Nanobody substitutions against an EfeO-type cupredoxin-like domain

The target, an EfeO-type cupredoxin-like domain-containing protein from an Actinomycetota bacterium: MFFVATRATLNISSTAFDKSRIVIARNGVLTIRNADRKPYVLTIGATPLTVRAKSSASLRLPQKGTFSIVCAKWPSLVATVVVK

The starting nanobody: QVQLQESGGGLVQSGGSLRLSCAASRNTSGFYFMGWYRQAPGNQRELVASIIKGKSTSYVDSVKGRFTISRDIAENTVYLQMNSLNPEDTAVYYCKGIIWRGSEPAAYWGKGTQVTVSS

Predicted starting complex, target first:
């Protein structure tokens, strides 16, 4: 029916994600692109991910589930990734 | 020195319910992350559910809809309500907490509690 992407991107600008929800295949690679001039430390489910200013970072998602994406310092950075 | 202690494990029949609790040995309001993991024999320890800042929850698919993670900040305790249990849920369940100490996270693990689900 619908293909689930094996790669997906979530962009940050102005201390906000461009999407509130993203869907990716199991074992897919989620890339966070940070267009801001400050770094962010995110927690995706239970996994931390640091995304430096004006840079990107990636994470492979091995478990099917629904996981929060949050930033401790910046509450406006909140999203959900669904791993199918 | 913070220690986490799980309770509420045991033997239950398939279809039954258990509530796991995890309490910190000291009253620390600083837990940013609290989560439940499980490890069945022959498997790696894997995330089951987590809660961040007492509100942002995550669940693996195998437990979604059956398990609920919650946190009582006043009691400094995290819970895992486990409903509709089946034998595949049999494992040692571990509690994990993370506190930010300045810019560095500090992780704490409990000793584990056995959950056994009979058919």
């Amino acid at each position: 029916m619908f293909f689930v992407a094996t790669r997906a991107t979530l962009n940050i600008s102005s201390t906000a994600f461009d999407k509130s929800r993203i869907v990716i295949a199991r074992n897919g690679v989620l890339t966070i692109r940070n267009a801001d001039r400050k770094p962010y430390v995110l927690t995706i489910g239970a996994t931390p991910l640091t995304v430096r200013a004006k840079s990107s970072a990636s994470l492979r998602l091995p478990q099917k589930g629904t996981f929060s994406i949050v930033c401790a310092k910046w509450p406006s950075l909140v999203a959900t990734v669904v791993v199918k | 020195q913070v220690q986490l202690q799980e309770s509420g494990g045991g033997l239950v029949q398939s279809g039954g319910s258990l509530r796991l609790s995890c309490a910190a040995s000291r009253n620390t309001s600083g837990f940013y992350f609290m989560g439940w993991y499980r490890q069945a024999p022959g498997n790696q320890r894997e995330l089951v559910a987590s809660i961040i800042k007492g509100k942002s929850t995550s669940y693996v698919d195998s437990v979604k809809g059956r398990f609920t993670i919650s946190r009582d900040i006043a009691e400094n305790t995290v819970y895992l309500q486990m409903n509709s249990l089946n034998p595949e849920d049999t494992a040692v369940y571990y509690c994990k907490g993370i506190i930010w100490r300045g810019s560095e996270p500090a992780a704490y693990w409990g000793k584990g509690t056995q959950v056994t689900v009979s058919s």

The site spans target strand residues, including Thr43, Thr66, Phe67, Ser68 and Val70, and loop residues, including Ala46, Gln63 and Ala72. The starting nanobody, the first lead, meets it through binding loops CDR1 and CDR2 and nearby framework. Numbering is sequential along each chain, and all substitutions are in the binder. Every structure and binding effect here is computed, and would need experiments to confirm it.

1. What happens when CDR2 receives p.Lys53Ser and p.Ser58Asp? Predicted affinity is much lower. In the current lead, Lys53 hydrogen-bonds to target Ala72's backbone, while Ser58 lies against target Phe67 and bonds to target Ser68. The mutant has no reliable modelled pose, so neither substitution can be singled out.

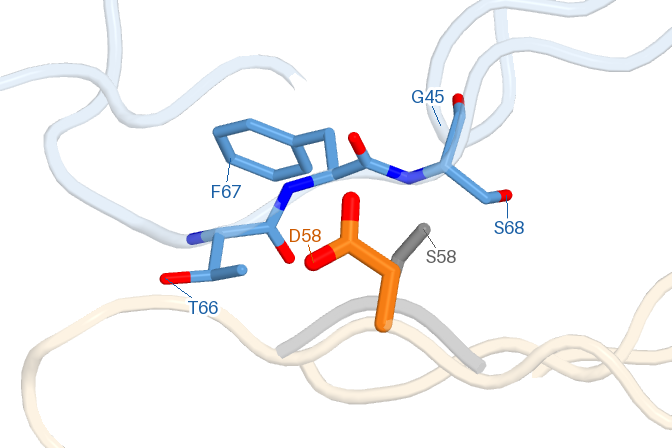
The p.Ser58Asp site, overlaid on the earlier pose near target Thr66, Phe67 and Ser68, with the old side chain gray, the new one orange and target residues blue. The close-ups each come from a single predicted structure, whose polar contacts are dashed; the text follows the consensus of the predictions, so the two can differ.

2. How does p.Lys53Arg fare? Predicted affinity is much higher, and this mutant becomes the current lead. Arginine keeps lysine's packing and backbone hydrogen bond at target Ala72, while binder Trp100 gains contact with target Val41. The broad guanidinium group may suit the backbone better, though the contacts hardly explain so large a gain.

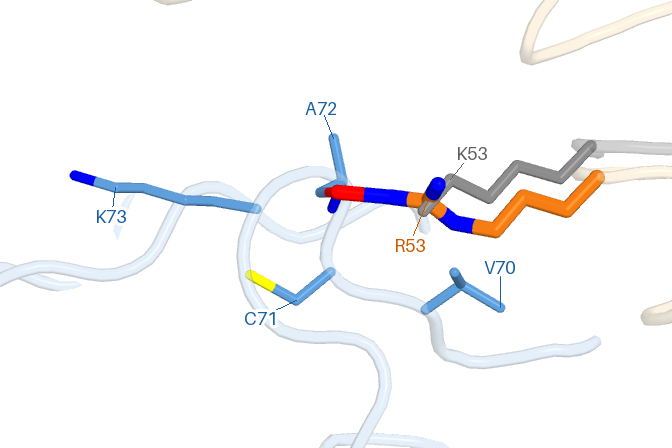
The p.Lys53Arg site beside target Val70, Cys71, Ala72 and Lys73.

3. What follows from p.Phe33Leu in CDR1 with p.Ile98Leu in CDR3? The pair gives higher predicted affinity and is carried forward. Residue 33 still touches target Ala46, and residue 98 has no persistent contact before or after. Binder Lys96 gains a bond to target Ala46's backbone, and binder Trp100 reaches target Pro48, perhaps reflecting a closer fit.

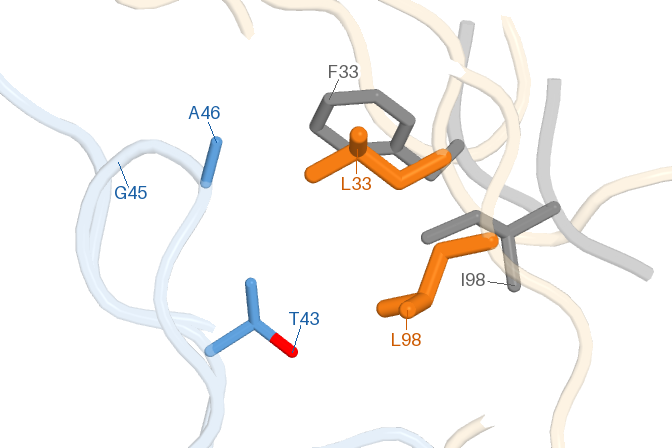
The p.Phe33Leu and p.Ile98Leu mutant near target Thr43, Gly45 and Ala46.

4. What does p.Ser58Asp do alone? Predicted affinity is lower, so the current lead stays. Aspartate preserves serine's contacts with target Phe67 and Ser68, but binder Tyr32 and Ser50 lose hydrogen bonds to the target backbone. Accommodating a charge here may shift the interface.

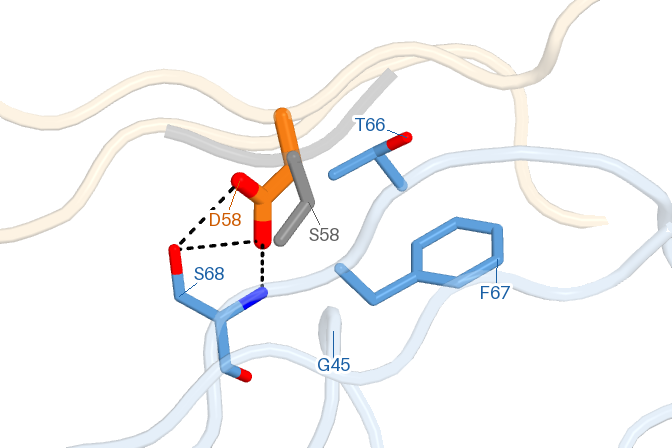
The p.Ser58Asp site with target Thr66, Phe67 and Ser68.

5. What about p.Leu33Ser with p.Pro105Ser in CDR3? Predicted affinity is essentially unchanged, and the current lead remains. Leu33 rests on target Ala46 and Pro105 on target Pro48, whereas the serines only graze the target. New hydrogen bonds, from binder Tyr32 to target Thr43 and binder Arg53 to target Cys71's backbone, may compensate.

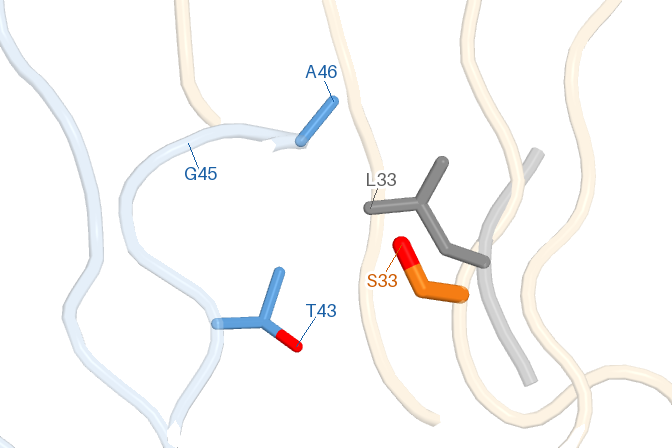
The p.Leu33Ser site near target Thr43, Gly45 and Ala46.

6. How do p.Ser50Arg in CDR2 and p.Trp100Asp in CDR3 affect binding? Predicted affinity is far lower, and neither is kept. In the current lead, Ser50 bonds to target Gly45's backbone and Trp100 covers target Val41 and Pro48. The mutant finds no dependable pose; crowding by arginine or a charge against nonpolar surface could each be responsible.

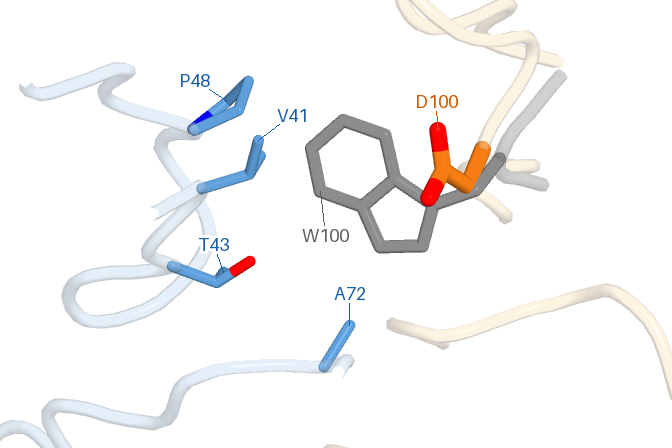
The p.Trp100Asp site, overlaid on the earlier pose near target Val41, Thr43, Pro48 and Ala72.

7. What results from p.Ile52Phe in CDR2 with p.Ala107Gln in CDR3? Higher predicted affinity makes this the current lead. Where isoleucine touches target Thr43 and Val70, the ring spreads across target Val70, Cys71 and Ala72. Gln107 reaches target Pro48, unlike alanine. Either could help by burying more nonpolar surface.

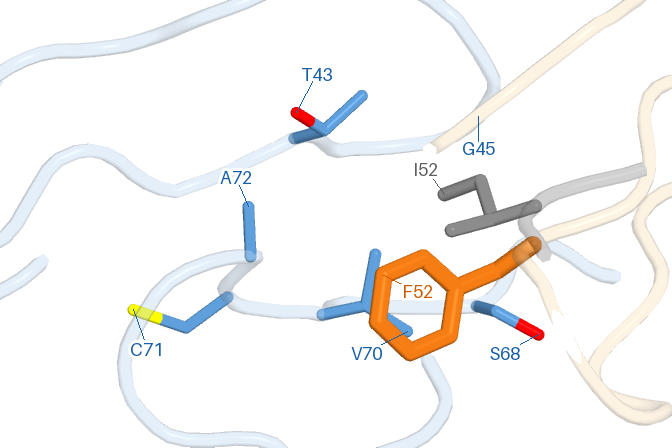
The p.Ile52Phe site with target Thr43, Val70, Cys71 and Ala72.

8. How does p.Ser50Gly combine with p.Pro105Leu? The mutant has much lower predicted affinity and is set aside. Glycine loses serine's bond to target Gly45. Leu105 retains proline's contact with target Val41 but not Pro48, which binder Leu98 also leaves. The missing hydroxyl and altered CDR3 packing are both plausible causes.

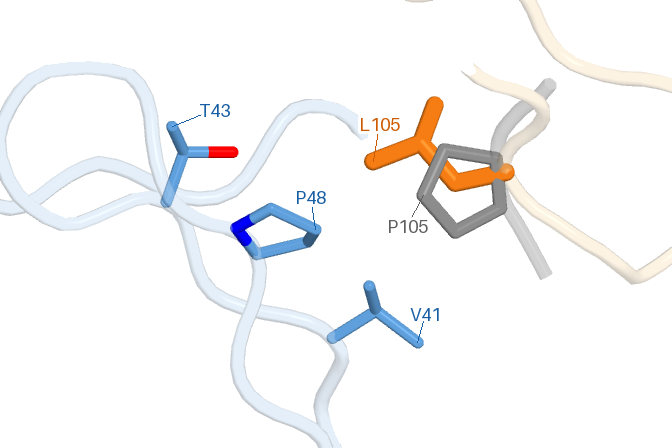
The p.Pro105Leu site near target Val41, Thr43 and Pro48.

9. What is the effect of p.Leu33Glu? Predicted affinity is much lower, leaving the current lead in place. Leucine contacts target Thr43 and Ala46; glutamate keeps only Ala46, and binder Tyr32 loses its bond to Thr43. A carboxylate is probably costly to bury against this uncharged patch.

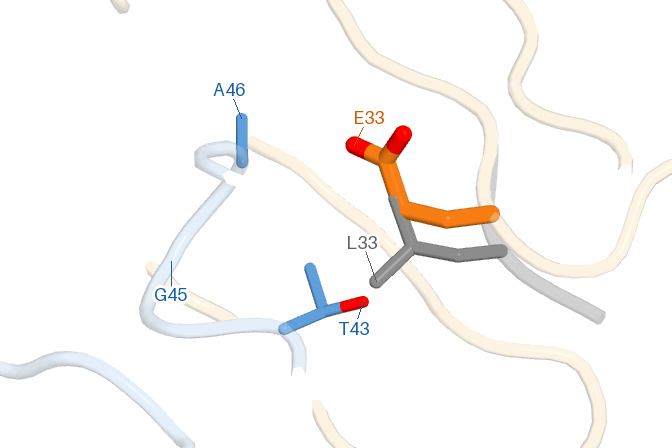
The p.Leu33Glu site beside target Thr43, Gly45 and Ala46.

10. What do p.Arg53Gly and p.Ser58Tyr do together? They leave predicted affinity far lower and are dropped. Glycine gives up arginine's bond to target Ala72, and binder Tyr32 loses its hold nearby. Tyr58 still meets target Phe67, but bonds to the target backbone at Thr66 instead of Ser68. Losing arginine may matter, though it is not isolated.

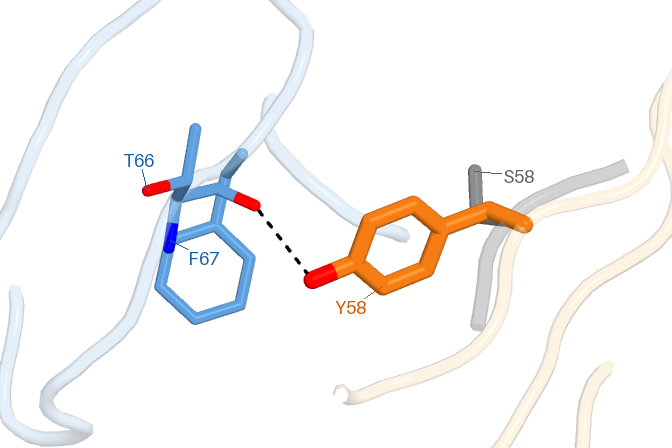
The p.Ser58Tyr site near target Thr66 and Phe67, with the old binder overlaid on the new pose.

11. What happens when p.Leu33Phe restores the starting residue? Predicted affinity is much lower, so leucine stays. The ring adds target Gly45 to leucine's contacts, yet binder Tyr32 loses target Thr43, binder Thr57 loses target Ser68, and binder Gln107 loses target Pro48. Its bulk may displace other parts of the interface.

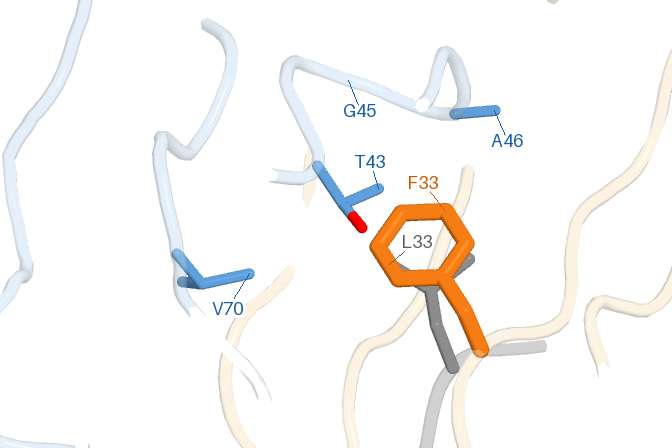
The p.Leu33Phe site with target Thr43, Gly45, Ala46 and Val70.

12. How does p.Tyr59Phe in CDR2 compare? Predicted affinity is about the same, and the current lead is retained. Either residue bonds to target Thr66 backbone to backbone, which probably explains why the hydroxyl is dispensable.

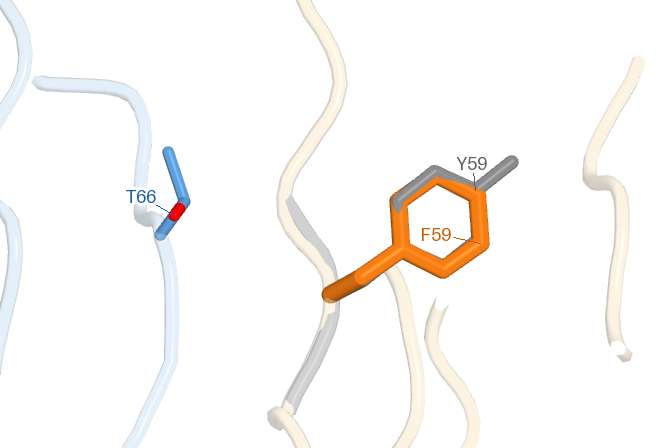
The p.Tyr59Phe site beside target Thr66.

13. What comes of p.Phe52Met with p.Glu104Ser in CDR3? Predicted affinity is lower, and neither is adopted. Methionine keeps target Val70 but loses the ring's contacts with target Cys71 and Ala72. Glu104 only brushes target Thr50, and serine makes no lasting contact, so reduced packing at 52 seems the likelier cause.

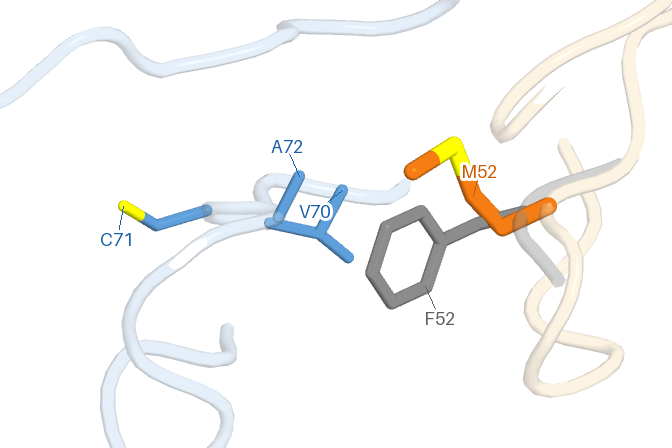
The p.Phe52Met site near target Val70, Cys71 and Ala72.

14. How does CDR1 respond to p.Tyr32Leu and p.Leu33Ile? With lower predicted affinity, this mutant is not kept. Leu32 still touches target Ala72 but lacks the hydroxyl to bond with target Thr43. Ile33 retains leucine's contacts with target Thr43 and Ala46, although its different branching could also contribute.

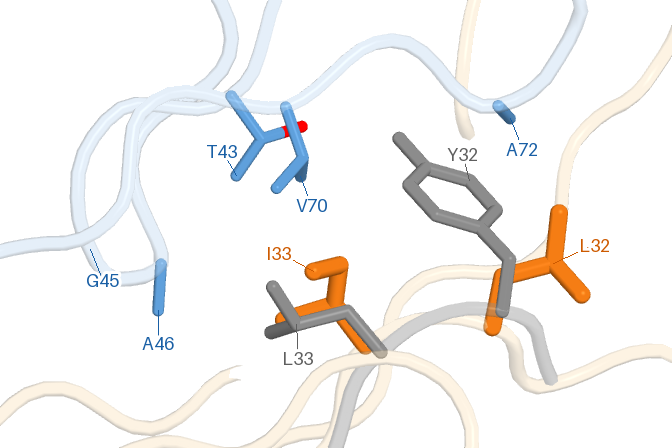
The p.Leu33Ile and p.Tyr32Leu sites with target Thr43, Ala46 and Ala72.

15. What does p.Leu98Asn change? Predicted affinity ends up much lower, and Leu98 stays. Asparagine loses leucine's contact with target Pro48, while binder Tyr32 loses target Thr43 and Ala72. A nonpolar side chain here may support the surrounding interface.

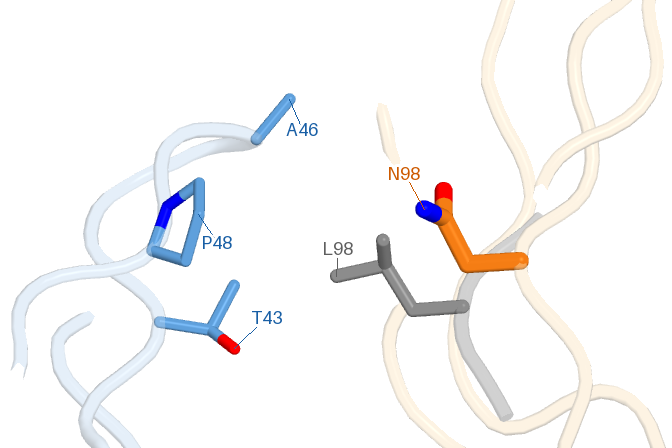
The p.Leu98Asn site near target Thr43, Ala46 and Pro48.

16. What about p.Tyr32Ile with p.Thr57Ser in CDR2? Lower predicted affinity leaves the current lead standing. Ser57 preserves threonine's backbone-mediated bond to target Ser68. Ile32 touches target Ala72 but cannot bond to target Thr43, again suggesting, without isolating it, a role for tyrosine's hydroxyl.

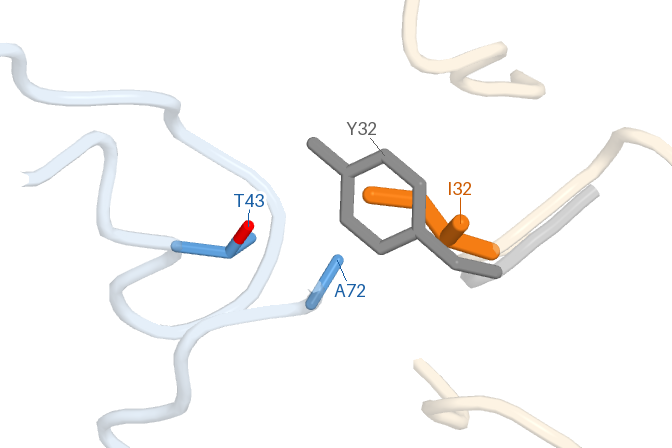
The p.Tyr32Ile site beside target Thr43 and Ala72.

17. How do p.Leu98Ile and p.Trp100Ile fare? Predicted affinity barely moves, and the current lead is unchanged. Ile98 only skims target Pro48, where leucine rests, and Ile100 keeps tryptophan's contact with target Val41 but not Ala72. Nonpolar character may matter more here than exact shape.

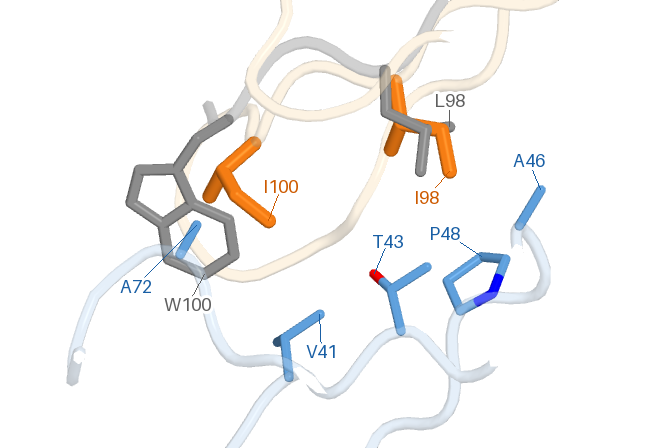
The p.Trp100Ile and p.Leu98Ile sites with target Val41, Pro48 and Ala72.

The best design is mutant 7, which carries p.Phe33Leu, p.Ile52Phe, p.Lys53Arg, p.Ile98Leu and p.Ala107Gln and has much higher predicted affinity than the start: QVQLQESGGGLVQSGGSLRLSCAASRNTSGFYLMGWYRQAPGNQRELVASIFRGKSTSYVDSVKGRFTISRDIAENTVYLQMNSLNPEDTAVYYCKGLIWRGSEPAQYWGKGTQVTVSS

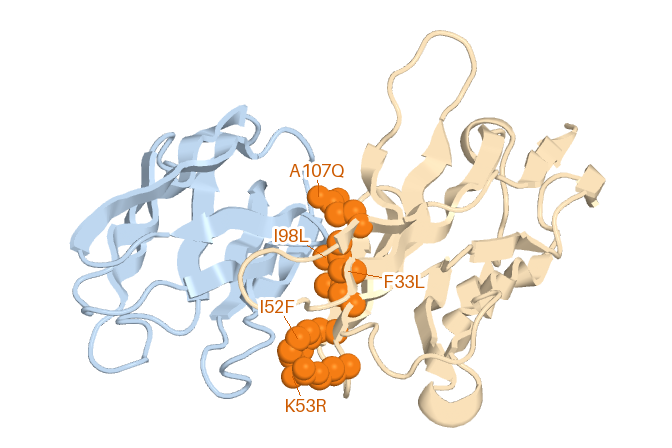
The final complex, with the target pale blue, the binder pale orange and side chains that differ from the start as orange spheres.

For this target, the predictions favor nonpolar packing bordered by hydrogen bonds, often to backbone. Binder position 53 does best with arginine at target Ala72. Designs with phenylalanine at 52, over target Val70 to Ala72, and tyrosine at 32, bonding to target Thr43, are preferred, though the evidence comes from paired substitutions. Leucine suits 33, and serine is tolerated in one pairing. Binder positions 98 and 100, facing target Pro48 and Val41, appear to want nonpolar side chains. Binder Ser50 and Ser58 provide small hydrogen-bonding groups, while binder residues 57, 59 and 61 bond through their backbones along target Lys64 to Ser68.

The predictions argue against glutamate or phenylalanine at binder position 33, aspartate at 58 and asparagine at 98, and less directly against replacing Ser50, removing Arg53 or putting aspartate at 100.